# Minibinder mutations against a Kribbella immunity protein

The target was immunity protein 63 of a polymorphic toxin system, from Kribbella.

Target sequence: MRAAAVVETVGRIVEARWPTTEAERVGLFAEVGFLDVSGGDRHFTALGGKGQWSTYDDQFLGFSLFLFEGEARPRYDELRRLLIERFGAPLEEWGPAELPAIAWNVRDLVMSMYCHSDQANCVQLALEHAERSAASERRAGAGR

Starting binder sequence: KLVVFFRTTRDFEIVDTFEDDEDGNPQRVITLLEKDDDGRWRVAAATVREIGRGPAVPVDADELDVELEYRPR

All structures and binding changes below were predicted by a computational model, and none was measured.

## The target's Tyr114 and Phe66 surfaces

Binder Pro58 to Phe left the predicted hold on the target about as firm as in the parent sequence. Proline had rested against target Tyr114, and the phenyl ring kept that contact while also reaching Ala101. The extra contact brought no clear benefit, and the parent was kept.

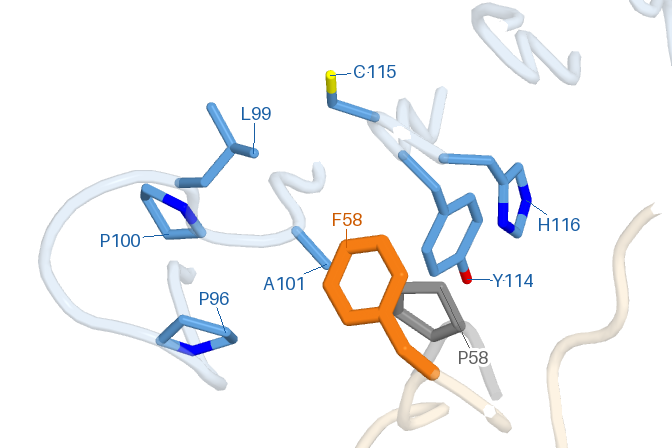
Pro58 to Phe near target Ala101 and Tyr114, with the old side chain gray, the new one orange and target residues blue. Dashes in these pictures mark polar contacts in a single prediction; the text follows the consensus of the predictions, so the two can differ.

Val15 to Glu with Ala45 to Ser loosened the modelled hold. In the parent, Val15 only grazed target Gln52, whereas Ala45 sat against target Phe66 and His116. The mutant could not be placed reliably. A hydroxyl may suit that aromatic surface poorly, but the new charge at position 15 could also have been responsible.

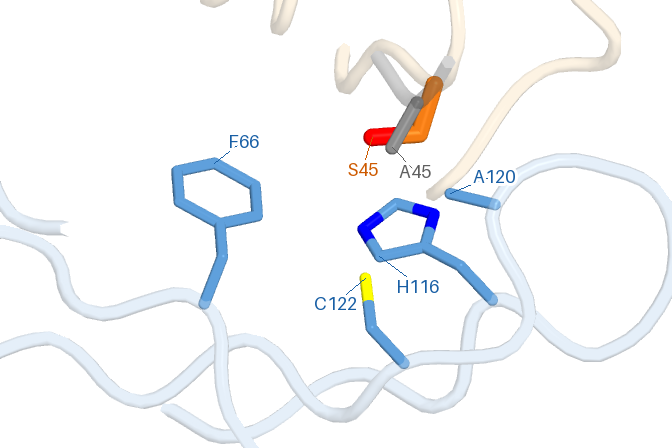
Ala45 to Ser beside target Phe66 and His116.

Once Ala45 to Ile and Val57 to Gly were made, the predicted interaction was severely undermined, and the binding geometry became uncertain. Isoleucine may have crowded target Phe66 and His116. Glycine may also have slackened the loop where Val57 had lightly touched target Trp94 and Tyr114.

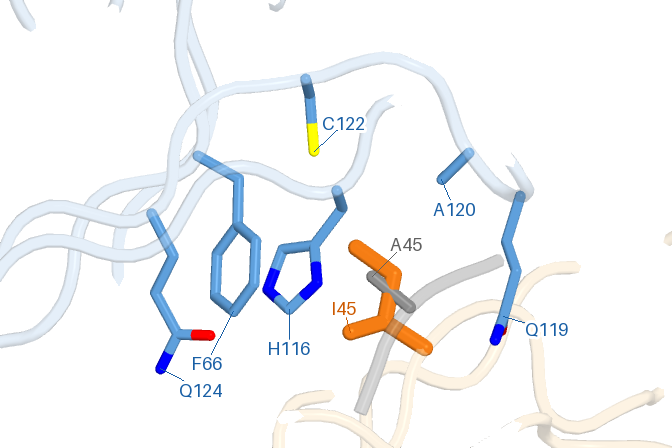
Ala45 to Ile among target Phe66, His116 and Gln124.

## The Gln119 edge and the flanking contacts

Ala61 to His appeared inconsequential for predicted binding. Alanine had only brushed target Gln119, while histidine lay against it and formed a hydrogen bond. Such a bond may gain little if it merely replaces one to water, and the mutation was not adopted.

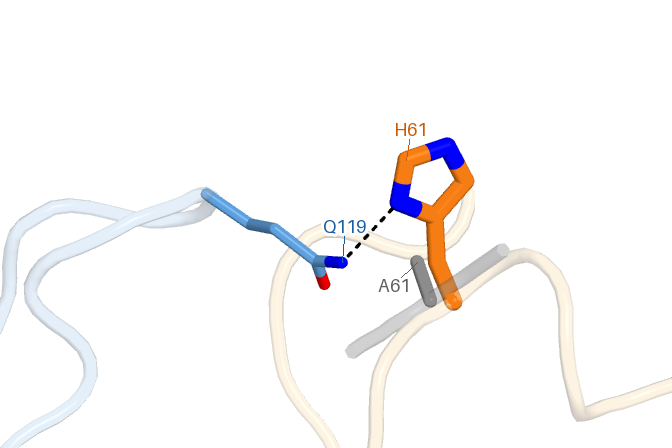
Ala61 to His next to target Gln119.

Against the parent sequence, the mutant combining Leu32 to Tyr and Ile51 to Lys lost heavily on predicted affinity. Leu32 had contacted target Phe66, and Ile51 had lain along target Glu137. Both mutations replaced an aliphatic side chain with a more polar one. Lysine might in principle pair with glutamate, but no dependable arrangement emerged to show this or to separate the two effects.

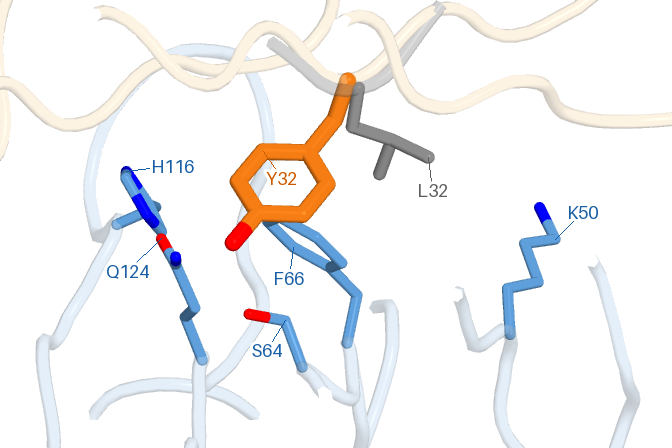
Leu32 to Tyr, overlaid on the parent's pose, near target Lys50 and Phe66.

The mutant carrying Ala61 to Pro and Asp62 to Ser looked like neither a better nor a worse binder in the model. The hydrogen bond from Asp62 to target Gln119 disappeared, leaving both new residues in only marginal contact with it. That bond therefore seemed dispensable, and the parent was retained.

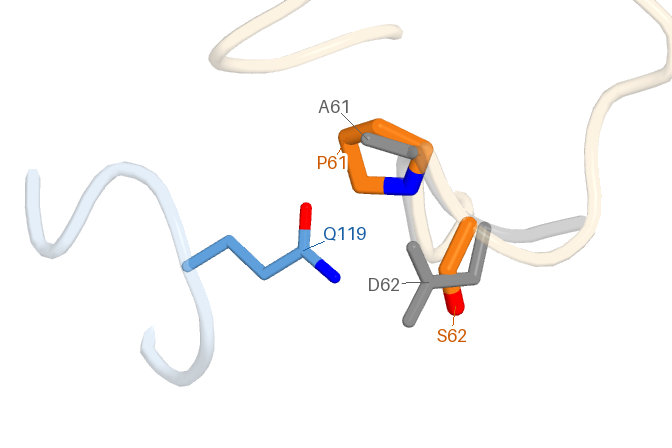
Ala61 to Pro and Asp62 to Ser beside target Gln119.

With Ala44 to Lys, the computed hold was neither firmer nor looser. Alanine had formed a backbone-to-backbone hydrogen bond with target Ala120. Lysine still touched Ala120 and added a salt bridge to target Glu69, but the backbone bond was no longer seen. Gain and loss may have cancelled, and the mutation was not kept.

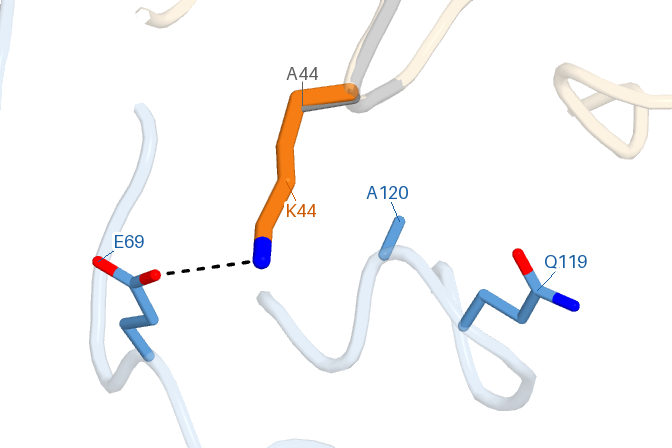
Ala44 to Lys with target Glu69 and Ala120.

Arg28 to Lys with Val43 to Pro left the predicted hold much looser, with no well-defined complex. Arg28 had formed a salt bridge with target Glu128, which the shorter lysine might reach less easily. Val43 scarcely met target Gln119, but proline lacks a backbone NH and could have disrupted the strand carrying binder Ala44 and Ala45.

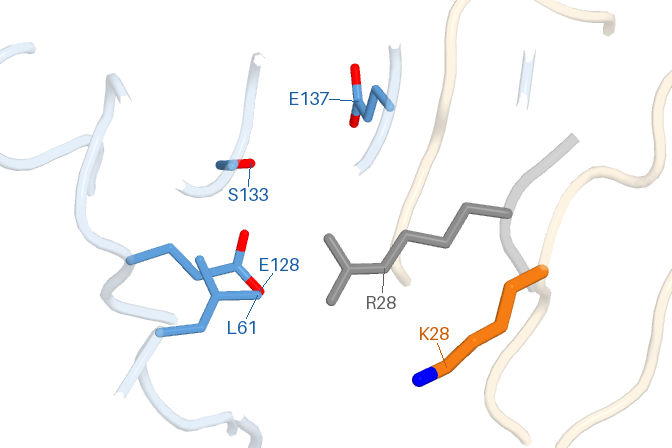
Arg28 to Lys, overlaid on the parent's pose, near target Glu128 and Glu137.

After Ile51 to His and Ala61 to Gln, the modelled interaction was weakened and the binder's placement was unclear. Position 61 had already tolerated histidine and proline near target Gln119. Suspicion therefore fell on losing the isoleucine that lay against target Glu137, although that mutation was not tested alone.

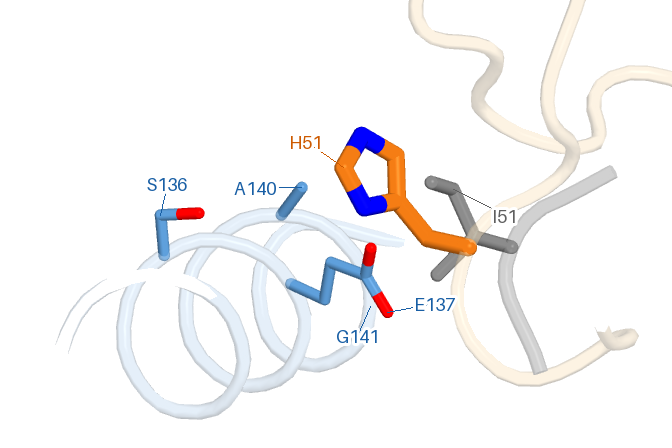
Ile51 to His near target Ser136, Glu137 and Ala140.

## Packing around the target's aromatic residues

Ile14 to His with Pro58 to Glu appeared highly detrimental to predicted binding. Ile14 had hydrogen-bonded through its backbone to target His43 and Gln52, and had contacted both along with Gly51 and Phe66. Histidine may have fitted this site badly, while glutamate brought a charge to the position facing target Tyr114. Without a trustworthy structure, neither could be singled out.

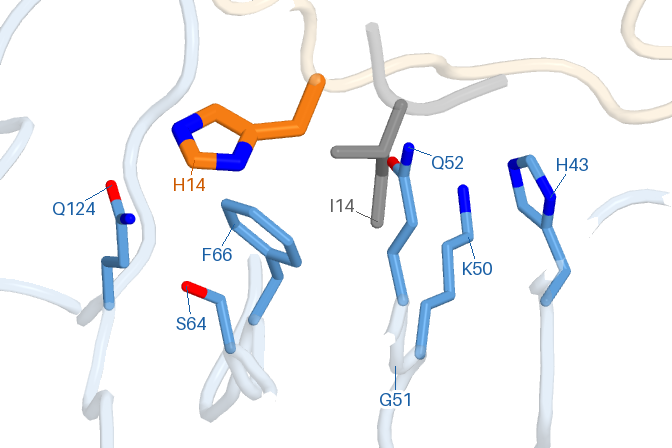
Ile14 to His among target His43, Gly51, Gln52 and Phe66.

Pro58 to Val won by a wide margin on predicted affinity. Where proline had contacted only target Tyr114, valine nestled against Leu99, Tyr114 and His116. Because the larger phenylalanine had not helped, the gain probably reflected the fit of a compact, branched side chain more than added nonpolar bulk. This mutant became the parent sequence.

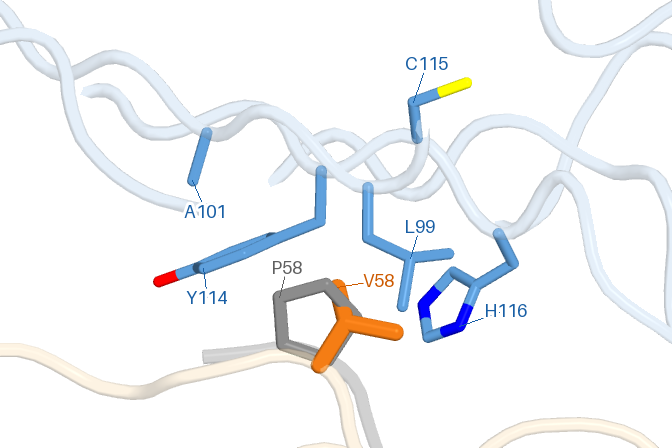
Pro58 to Val against target Leu99, Tyr114 and His116.

The Ala45 to Trp mutant looked like a far worse binder in the model than the new parent, and could not be positioned with confidence. As a single mutation, it tied the loss directly to position 45. The space against target Phe66 and His116 apparently accommodated a methyl group but not an indole ring.

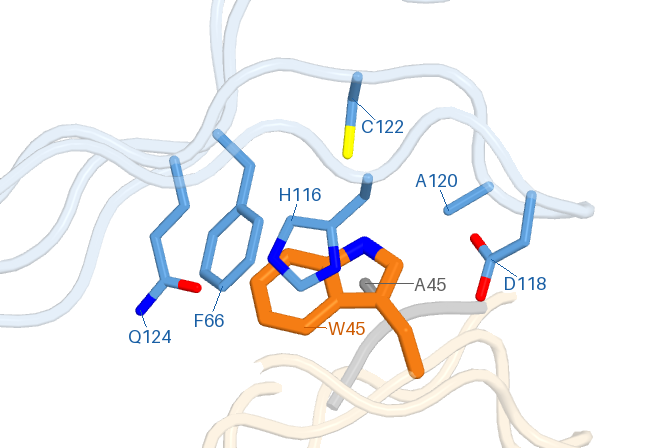
Ala45 to Trp, overlaid on the parent's pose, beside target Phe66, His116 and Gln124.

With Arg7 to Asn and Ala61 to Val, the predicted hold was essentially unchanged. Position 7 made no lasting contact with the target in either form. Valine gained a contact with target Gln119, but, as with histidine earlier, touching this residue brought no evident advantage. The parent was kept.

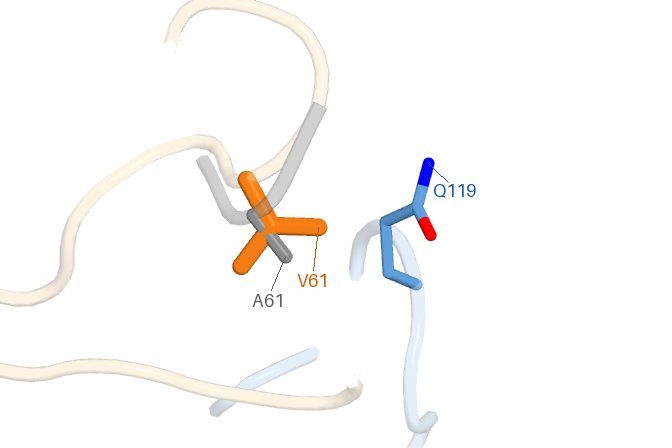
Ala61 to Val next to target Gln119.

## The target's His43 region and the aromatic patches

Arg10 to Tyr with Ala46 to His left the computed hold far looser. Arg10 had formed salt bridges with target Asp36 and Asp41, rested on target His43 and hydrogen-bonded to its backbone. Tyrosine exchanged all of this for contact with target Val37. Position 46 only skimmed target His116 before and after, so losing the arginine was the likelier cause, though unproven.

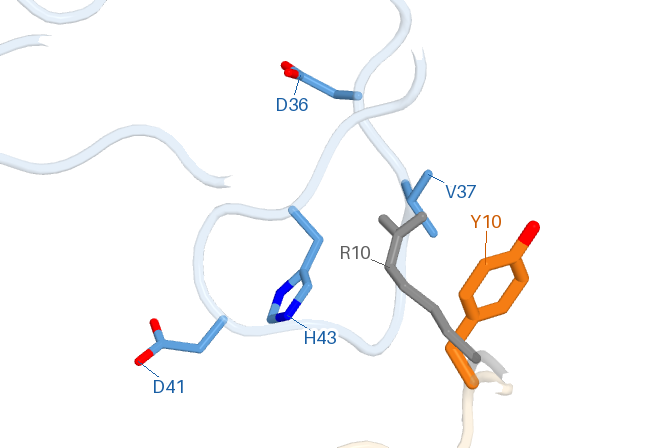
Arg10 to Tyr with target Asp36, Val37, Asp41 and His43.

Once Glu13 to Leu and Ala45 to Gln were introduced, the predicted interaction was greatly weakened, and no reliable binding mode remained. Glu13 had made only slight contact with target His43. Crowding of target Phe66 and His116 by glutamine would fit the other results at position 45, but a contribution from the leucine could not be excluded.

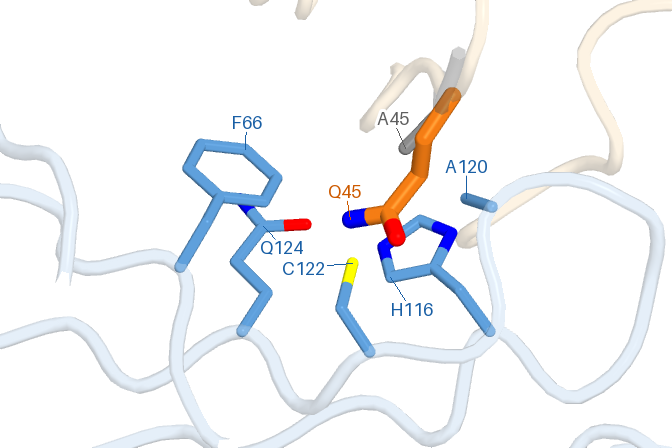
Ala45 to Gln, overlaid on the parent's pose, near target Phe66 and His116.

Phe6 to Tyr with Val58 to Pro appeared detrimental to modelled binding. Position 6 stayed clear of the target, while the restored proline kept target Tyr114 but lost Leu99 and His116. This agreed with the earlier gain from valine, even though the reversal was not isolated.

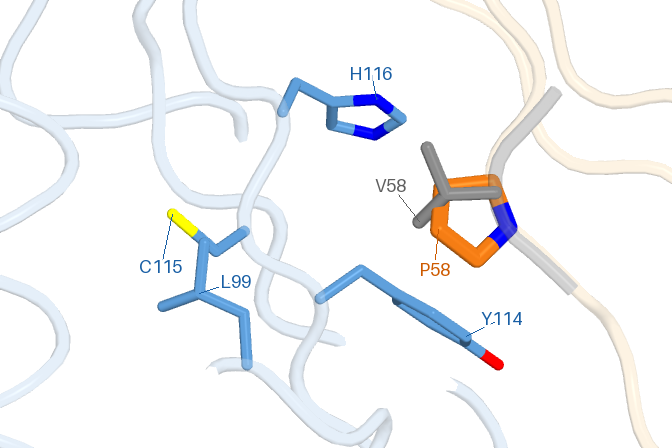
Val58 to Pro near target Leu99, Tyr114 and His116.

Against the parent sequence, Glu13 to Ala with Thr31 to Leu won on predicted affinity. The contacts did not explain why: position 13 still only grazed target His43, and position 31 made no consistent target contact. An effect on the binder's own fold was possible, but neither mutation could be credited alone. Both were carried forward.

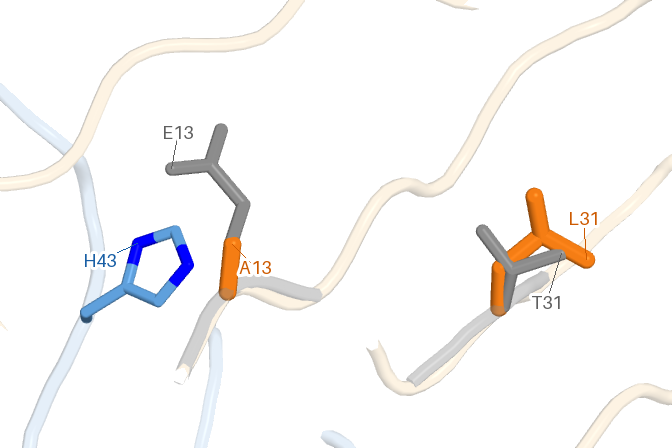
Glu13 to Ala and Thr31 to Leu, with target His43.

## The final design

The best design carried Pro58 to Val, Glu13 to Ala and Thr31 to Leu. It was predicted to bind far better than the starting sequence, through a confidently modelled interface.

Final binder sequence: KLVVFFRTTRDFAIVDTFEDDEDGNPQRVILLLEKDDDGRWRVAAATVREIGRGPAVVVDADELDVELEYRPR

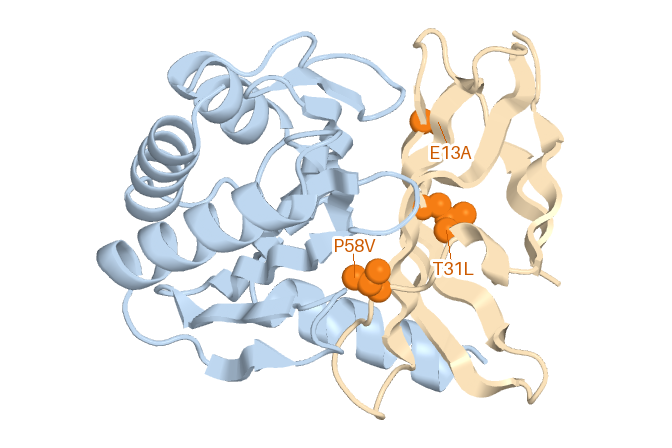
The final complex, with the target pale blue, the binder pale orange and side chains that differ from the start as orange spheres.

## What the target wants from a binder

The predictions favored close nonpolar fit at two binder positions. Position 58 did best with a compact, branched valine against target Leu99, Tyr114 and His116. Position 45 did best with alanine against target Phe66 and His116. Every mutant with a larger or more polar residue there fared worse, although only tryptophan was tested alone.

Evidence from paired mutations also favored keeping aliphatic side chains at binder Ile14 and Leu32, both on target Phe66, and at Ile51, on target Glu137. It likewise supported binder Arg10 facing target Asp36 and Asp41 and, less clearly, Arg28 facing target Glu128. Binder Ala13 and Leu31 were favored as a pair.

Extra contacts with target Gln119 or Glu69 offered no predicted gain. The changes to avoid were bulk at binder position 45 and, more tentatively, polar replacements at the nonpolar contacts, loss of Arg10 and proline within the strand carrying Ala45.